The target is the Hpt protein from Desulfovibrionaceae.

Target sequence: MGLKIVERIDKDLQVLIPGFMDITHKEIKDLEQALVLGDMSVAARIGHNIKGSALNYGFVHLGDIGRRIESSAAQNRHKKVQAELEMLKDYVDRVEVTFV

Starting minibinder sequence: NKKLIRRIFRKMAKLLMGFSDEDKRVIKKAAGISPDDDDDDEEMSEEKQVKVLKALDTLDIKDKHVKLIIKKMKEAKKQLKKLN

Computed backbone of the complex, before any changes:
Amino acid sequence: MGLKIVERIDKDLQVLIPGFMDITHKEIKDLEQALVLGDMSVAARIGHNIKGSALNYGFVHLGDIGRRIESSAAQNRHKKVQAELEMLKDYVDRVEVTFV
Amino acid sequence: NKKLIRRIFRKMAKLLMGFSDEDKRVIKKAAGISPDDDDDDEEMSEEKQVKVLKALDTLDIKDKHVKLIIKKMKEAKKQLKKLN
């Protein structure tokens, strides 16, 4: 049993969370493709979008992952972006949303 | 539950404004809201909420999160009409 990553989200946003997570899963698939193609410009854009949307909802840990993806991709650090993708996959497997 | 639905609608309207940092000025202009009326910590009026929804809907926004929020706001508005 691995450690849970807790996100505290405004309860009034609960109706949005399934769709938010669906979009995040799609972004993971798009990031995988960007890395296969070596497209760091696309990877940076995906990281930027994850950071902005996550922080807007209050997903603080996800936002930090997005920030690291954006920064690493902008510096053309392919192996670093790959490592952050694996952390992002691990995050979605372990995240627990608590409504406040 | 009318009060709860109104609160949720308000929260979604506020969330939408966060997604359009670059476009916030354009959205306020399209909705007829003063650009000087920056009240991130203040509750947005129902009139402003509706104007923001209409402005974003007409701007053909392609952002997936914006589209999701607009969809749910429309569903909430429909629910409010059923309760009247």
């Amino acid at each position: 049993m691995g450690l849970k990553i807790v996100e505290r989200i405004d309860k009034d946003l609960q109706v949005l969370i399934p769709g938010f997570m669906d979009i995040t899963h799609k972004e993971i698939k798009d990031l995988e493709q960007a890395l296969v193609l070596g497209d760091m410009s696309v990877a940076a854009r995906i990281g930027h979008n994850i950071k902005g949307s996550a922080l807007n909802y209050g997903f603080v840990h996800l936002g930090d992952i997005g920030r690291r993806i954006e920064s690493s991709a902008a510096q053309n650090r392919h192996k670093k972006v790959q490592a952050e993708l694996e952390m992002l996959k691990d995050y979605v497997d372990r995240v627990e949303v608590t409504f406040v | 539950n009318k009060k709860l639905i109104r609160r949720i609608f308000r929260k979604m309207a506020k969330l939408l404004m966060g997604f359009s940092d670059e476009d916030k000025r354009v959205i306020k202009k399209a909705a007829g809201i003063s650009p000087d009326d920056d009240d991130d910590d203040e509750e947005m009026s129902e009139e402003k909420q509706v104007k923001v929804l209409k402005a974003l809907d007409t701007l053909d926004i392609k952002d997936k999160h914006v589209k999701l929020i607009i969809k749910k706001m429309k569903e909430a508005k429909k629910q409010l009409k059923k309760l009247n």

Every structure and effect on binding described here is a computed best guess, not a measurement.

Can you tell me if isoleucine in place of His65, in the binder's fourth helix, compromises binding?

Yes, predicted binding is badly compromised. His65 rests against the target's Phe20, Ile23 and Ser53 and hydrogen-bonds to that serine. Isoleucine keeps these neighbours and reaches target Tyr57, but it cannot form the hydrogen bond, and binder Phe19 loses touch with Tyr57. This largely nonpolar site seems to reward a side chain that also offers a polar partner.

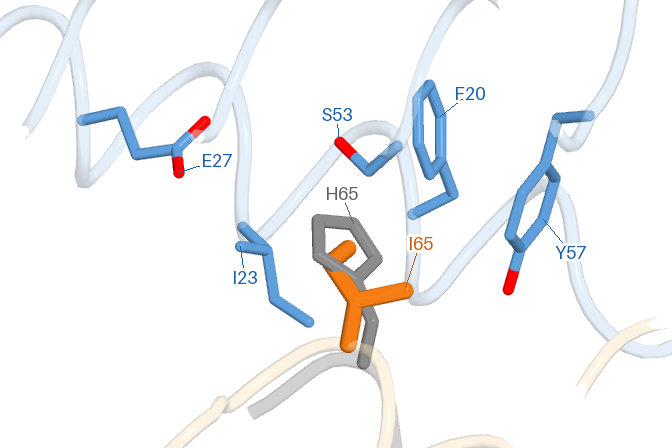
Isoleucine (orange) in place of binder His65 (gray), with target Phe20, Ile23, Ser53 and Tyr57 in blue. Here and below, any dashes link polar atoms that lie close in one sampled model; the discussion ignores those that don't recur across predictions.

Do phenylalanine in place of Lys11, lysine in place of Gly18, tyrosine in place of Phe19 and serine in place of Lys24 weaken the binder's hold?

Yes, the modelled hold is far weaker. On the binder's first helix, Phe11 cannot make lysine's salt bridges to target Asp10 and Asp12, Tyr19 gives up target Tyr57, and Leu15 parts from target Asn56. Binder Lys18 only grazes Asn56, and position 24, in the second helix, has no lasting contact either way. The lost salt bridges are plausible culprits, but the variant isolates no swap.

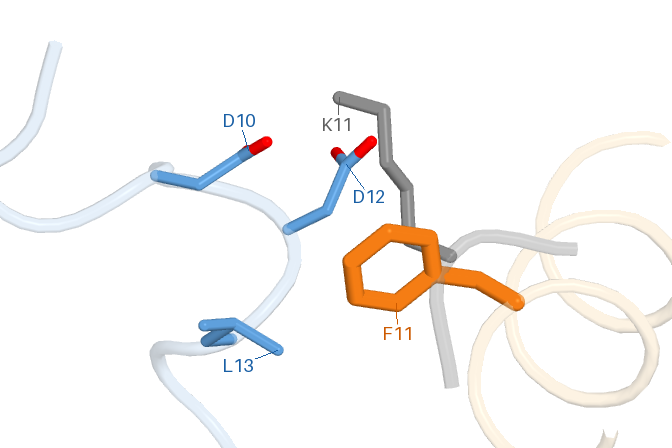
Phenylalanine in place of binder Lys11, with target Asp10, Asp12 and Leu13.

How does lysine in place of the binder's Leu68 change affinity for the target?

It probably lowers it sharply. Leu68, on the fourth helix, covers target Leu16, Gly19 and Ile23, whereas the variant cannot be placed reliably on the target. A likely reason is the cost of burying a charge against a nonpolar patch.

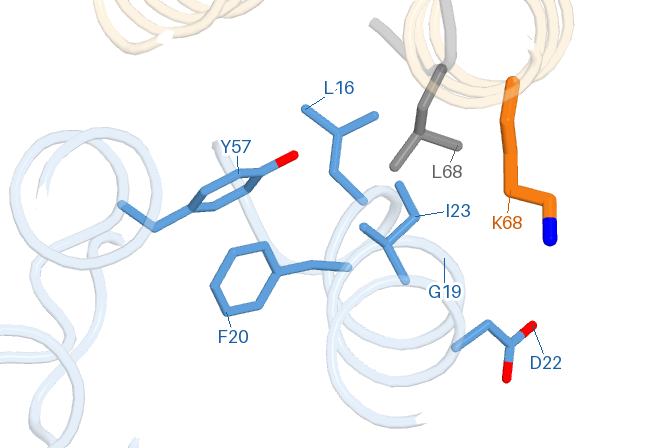
Lysine in place of binder Leu68, with target Leu16, Gly19 and Ile23.

If we introduce histidine in place of Leu15, glutamate in place of Gly18, leucine in place of Phe19 and arginine in place of Lys64, should we expect the binder to improve?

No, expect a steep decline. Binder His15 hydrogen-bonds to target Asn56 but lacks leucine's packing against Leu13 and Tyr57. Binder Leu19 loses the ring's hold on target Ser53, Asn56 and Tyr57, while Glu18 only brushes Asn56. Binder Arg64 gains a salt bridge to target Asp30, but binder Lys11 loses its bridge to Asp12. The new charge pair apparently cannot repay the losses along the first helix.

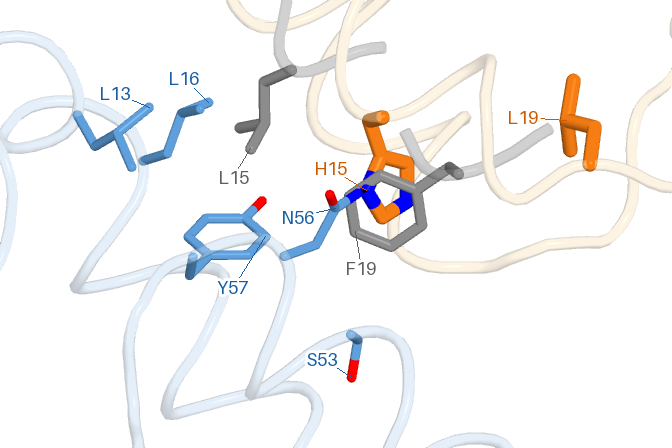
Histidine and leucine in place of binder Leu15 and Phe19, with target Leu13, Ser53, Asn56 and Tyr57.

What is the binding consequence of tyrosine in place of the binder's Lys11?

Greatly reduced binding is predicted. Lysine pairs with target Asp10 and Asp12, and with neutral tyrosine no dependable bound arrangement emerges. Because this swap comes alone, it suggests that the acidic patch needs a positive partner here.

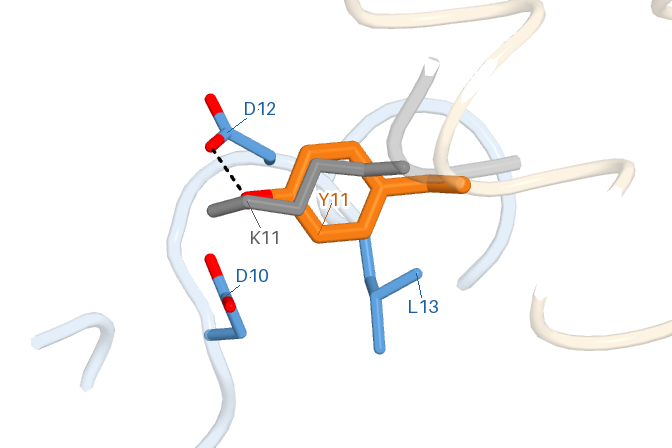
Tyrosine in place of binder Lys11, with target Asp10, Asp12 and Leu13.

Can you tell me if glycine in place of Met12, in the binder's first helix, compromises binding?

Yes, predicted binding suffers. Methionine leans on target Leu16, and glycine has no side chain to do so. Binder Ile8 and Leu15 also lose contact with target Asp12 and Leu13, respectively, perhaps because glycine loosens the helix.

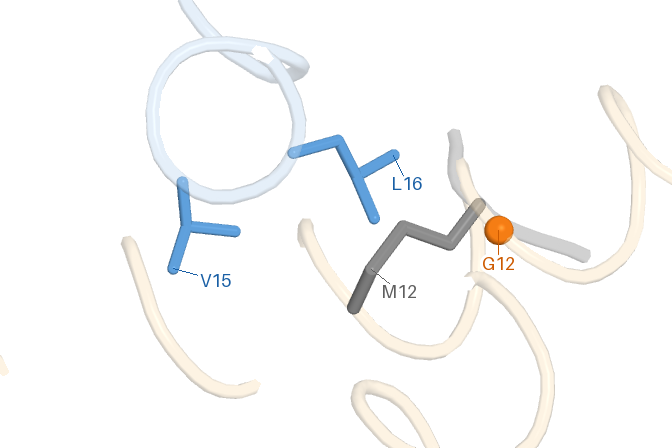
Glycine in place of binder Met12, with target Val15 and Leu16.

Do lysine in place of Gly18, lysine in place of Phe19, glutamate in place of His65 and isoleucine in place of Leu68 weaken the binder's grip?

Yes, the predicted grip is much weaker, and where the variant sits is uncertain. In the parent sequence, Gly18 hardly meets the target, but Phe19, His65 and Leu68 cover a surface that includes target Leu16, Phe20, Ile23 and Tyr57. Trading rings for charges probably suits that surface poorly, though the swaps cannot be judged separately.

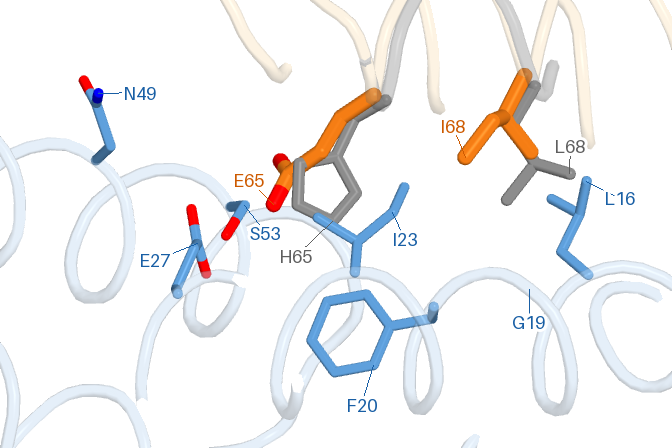
Glutamate and isoleucine in place of binder His65 and Leu68, laid onto the parent's pose, with target Leu16, Phe20, Ile23 and Ser53.

How does proline in place of the binder's Lys64 change affinity for the target?

It probably raises it. Lys64, on the fourth helix, touches target Ile23 but holds its positive charge near target Lys26. Proline keeps the Ile23 contact without the charge, so relief from repulsion may explain the gain. This variant becomes the parent sequence.

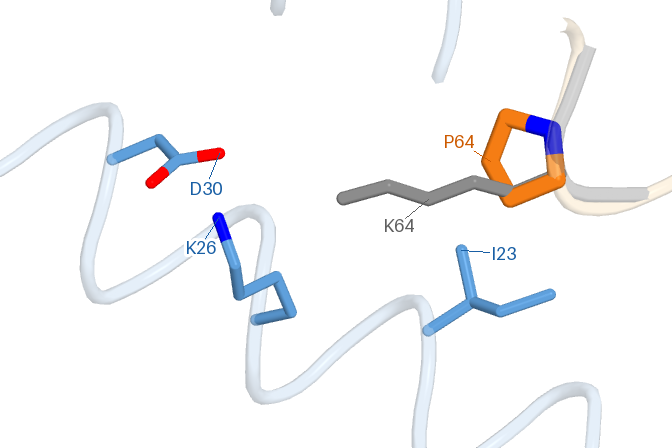
Proline in place of binder Lys64, with target Ile23, Lys26 and Asp30.

If we introduce glycine in place of Ser34, in a loop, should we expect the binder to improve?

Yes, improvement is expected, and the swap is carried forward. Neither residue has a lasting contact with the target, and binder Arg7 stops packing against target Asp12 while keeping its salt bridge. The contacts do not explain this gain.

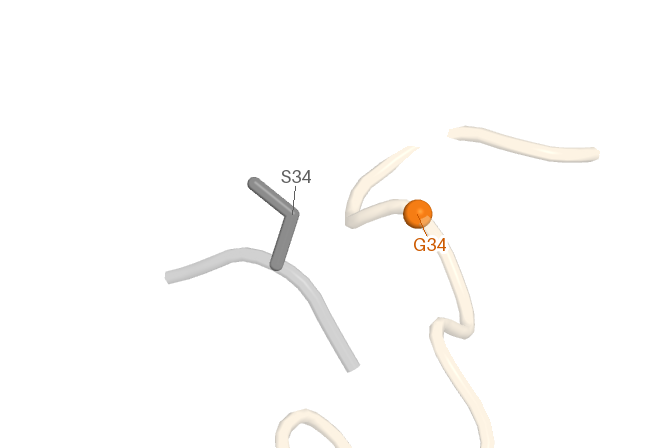
Glycine in place of binder Ser34, with the old binder laid onto the new pose and no target residue near enough to draw.

What does phenylalanine in place of the binder's Leu68 mean for binding?

It means much weaker predicted binding. The ring keeps leucine's contacts with target Gly19 and Ile23 and adds Leu16, and binder Arg7 again packs against target Asp12. However, binder Ile69 loses target Leu16 and binder Phe19 loses target Tyr57. The bulkier side chain may prop its neighbours away from the surface, so being nonpolar seems insufficient here.

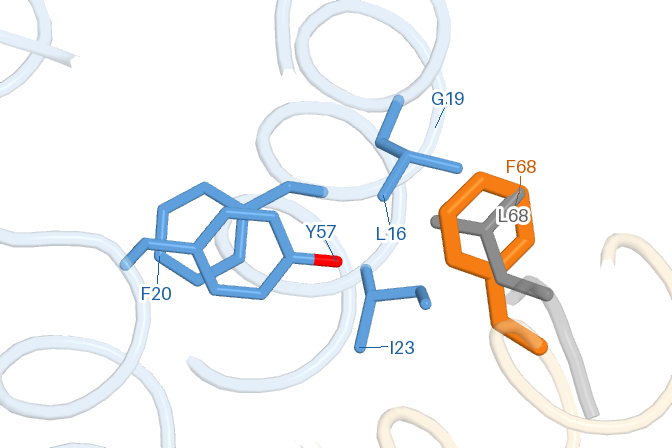
Phenylalanine in place of binder Leu68, with target Leu16, Gly19, Ile23 and Tyr57.

Can you tell me if asparagine in place of Arg7, in the binder's first helix, compromises binding?

Yes, modelled binding is compromised. Arginine's salt bridge to target Asp12 gives way to a hydrogen bond from a neutral side chain. Binder Leu68 picks up target Leu16, but that apparently does not offset the lost charge attraction.

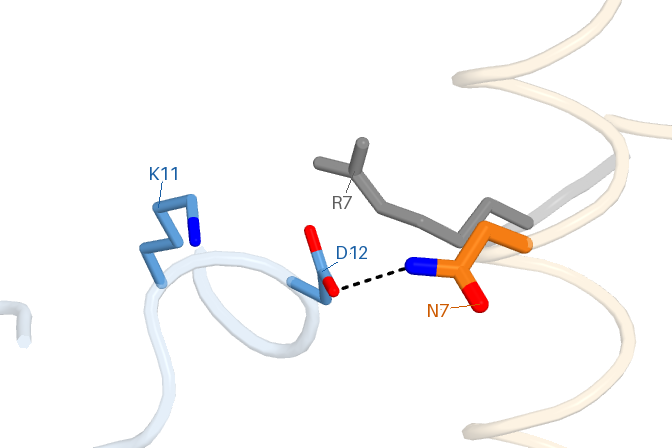
Asparagine in place of binder Arg7, with target Lys11 and Asp12.

Does glutamate in place of Lys72, in the binder's fourth helix, weaken binding?

No, predicted binding looks about the same. Both side chains lie against target Val15 and Leu16, which suggests that their carbon stems matter more than their charged tips. The parent sequence keeps lysine.

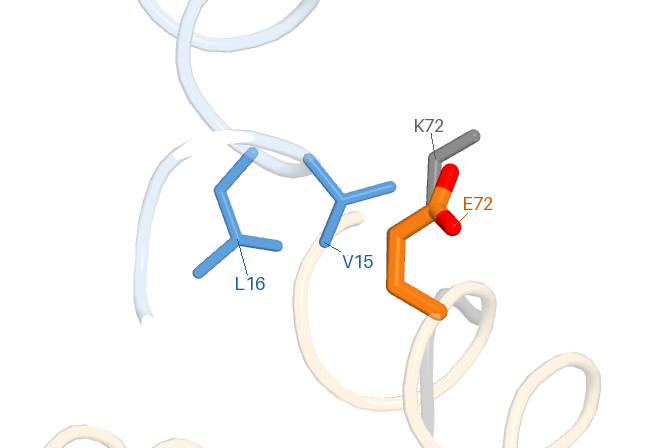
Glutamate in place of binder Lys72, with target Val15 and Leu16.

How do lysine in place of Gly18, leucine in place of Asp23, leucine in place of Lys48 and glutamate in place of Gln79 change the binder's affinity?

They probably raise it, and all four enter the parent sequence. Binder Gly18 by now makes a backbone hydrogen bond to target Asn56; lysine keeps it and adds packing against that residue. Binder His65 also reaches target Tyr57. Positions 23, 48 and 79, in the binder's second, third and fourth helices, make no stable target contact before or after. Lys18 is the visible candidate, but the gain can only be assigned to the set.

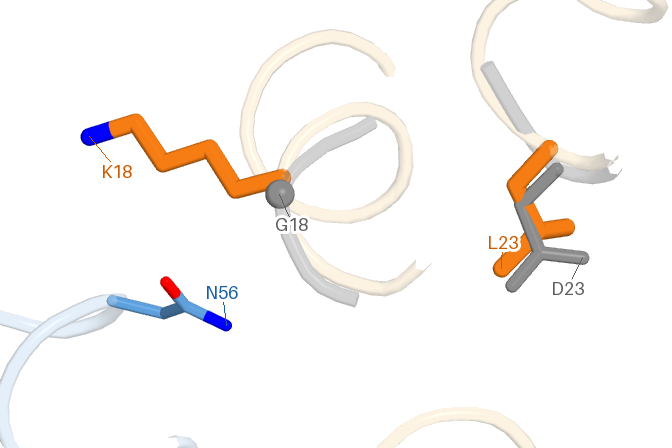
Lysine and leucine in place of binder Gly18 and Asp23, with target Asn56.

If we introduce tryptophan in place of Lys11, glutamine in place of Leu68, threonine in place of Ile69 and leucine in place of Lys72, should we expect the binder to improve?

No, expect a large decline. The binder docks differently, with Trp11 against target Gly52, Ser53 and Asn56 and lysine's bridges to Asp10 and Asp12 gone. Binder Gln68 retains only target Ile23, Thr69 leaves target Leu16, and Leu72 shifts from target Val15 and Leu16 to Leu16 and Gly19. Losing charge pairing and nonpolar packing together may be what dislodges it.

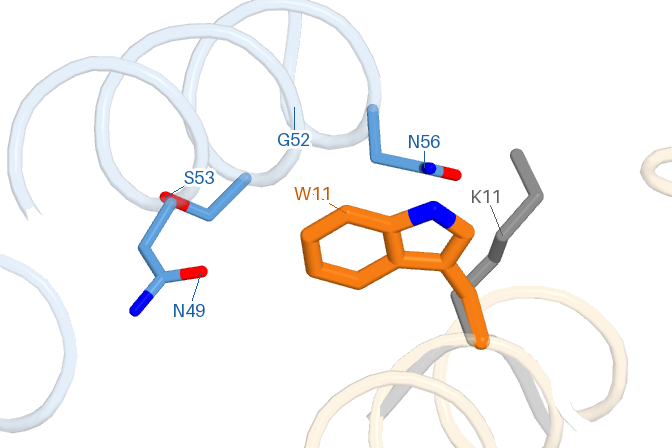
Tryptophan in place of binder Lys11, with the old binder laid onto the new pose and target Gly52, Ser53 and Asn56 drawn.

What is the binding consequence of isoleucine in place of the binder's Pro64?

Predicted binding is essentially unaltered, so proline stays. Both residues touch target Ile23. Elsewhere contacts are traded: binder Ile69 takes over target Tyr57 from His65, binder Arg7 packs against target Asp12, and binder Lys72 leaves target Val15. The tie suggests that proline's earlier benefit comes from removing lysine rather than from its own rigid ring.

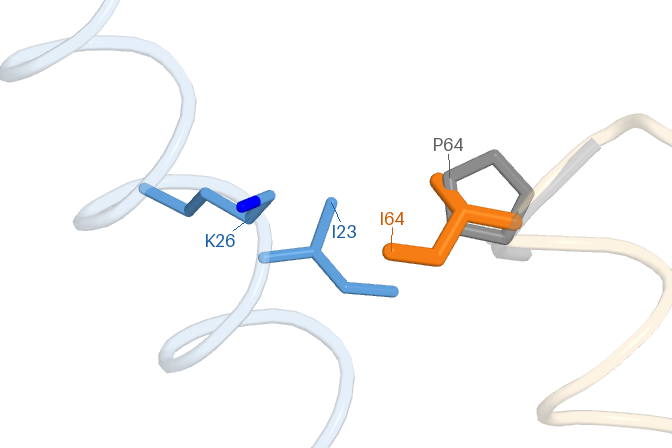
Isoleucine in place of binder Pro64, with target Ile23 and Lys26.

Can you tell me if phenylalanine in place of Leu15, arginine in place of Lys18, arginine in place of Leu68 and leucine in place of Ile69 compromise the binder's hold?

Yes, its predicted hold is severely compromised, with no trustworthy placement on the target. In the parent sequence, Leu15 fits against target Leu13, Asn56 and Tyr57, Lys18 against Asn56, Leu68 against Gly19 and Ile23, and Ile69 against Leu16. Arginine at 68 is a natural suspect, given how lysine fares there, but the other swaps may contribute.

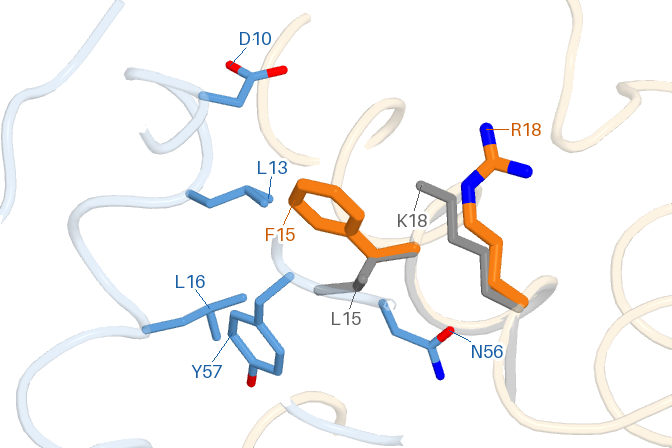
Phenylalanine and arginine in place of binder Leu15 and Lys18, laid onto the parent's pose, with target Leu13, Asn56 and Tyr57.

Which design comes out best?

It is the one carrying Lys18, Leu23, Gly34, Leu48, Pro64 and Glu79. It is predicted to bind far better than the starting design, and its interface is modelled with confidence.

Final sequence: NKKLIRRIFRKMAKLLMKFSDELKRVIKKAAGIGPDDDDDDEEMSEELQVKVLKALDTLDIKDPHVKLIIKKMKEAKKELKKLN

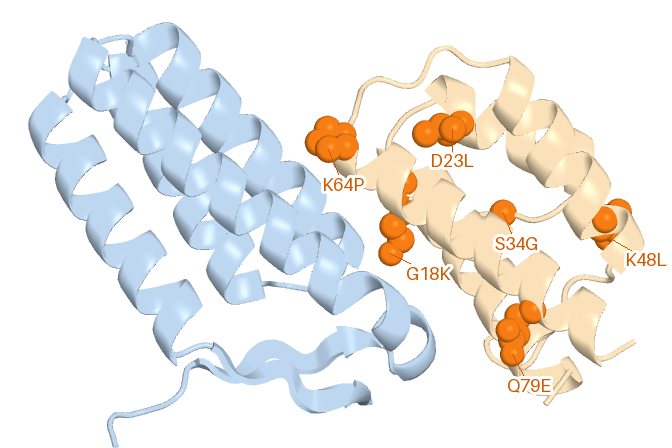
The whole final complex, with the target pale blue, the binder pale orange and the side chains that differ from the start as orange spheres.

What does this target want from a binder?

On the binder's first helix, the predictions favour positive side chains, with Arg7 facing target Asp12 and Lys11 facing Asp10 and Asp12. Nonpolar packing follows, with Met12 on target Leu16, and Leu15 and Phe19 around target Asn56 and Tyr57. Lys18 may add to this, although positions 15, 18 and 19 are only tested alongside other swaps.

On the fourth helix, they favour an uncharged residue such as proline or isoleucine at 64, histidine at 65 to combine packing with a hydrogen bond to target Ser53, and leucine at 68 over target Gly19 and Ile23. Binder Ile69 helps cover target Leu16, while position 72 accepts either lysine or glutamate.

The predictions argue against neutralising binder positions 7 or 11, removing the side chain at 12, placing lysine at 64 beside target Lys26, giving up the hydrogen bond at 65, or putting a positive charge or a bulky ring at 68.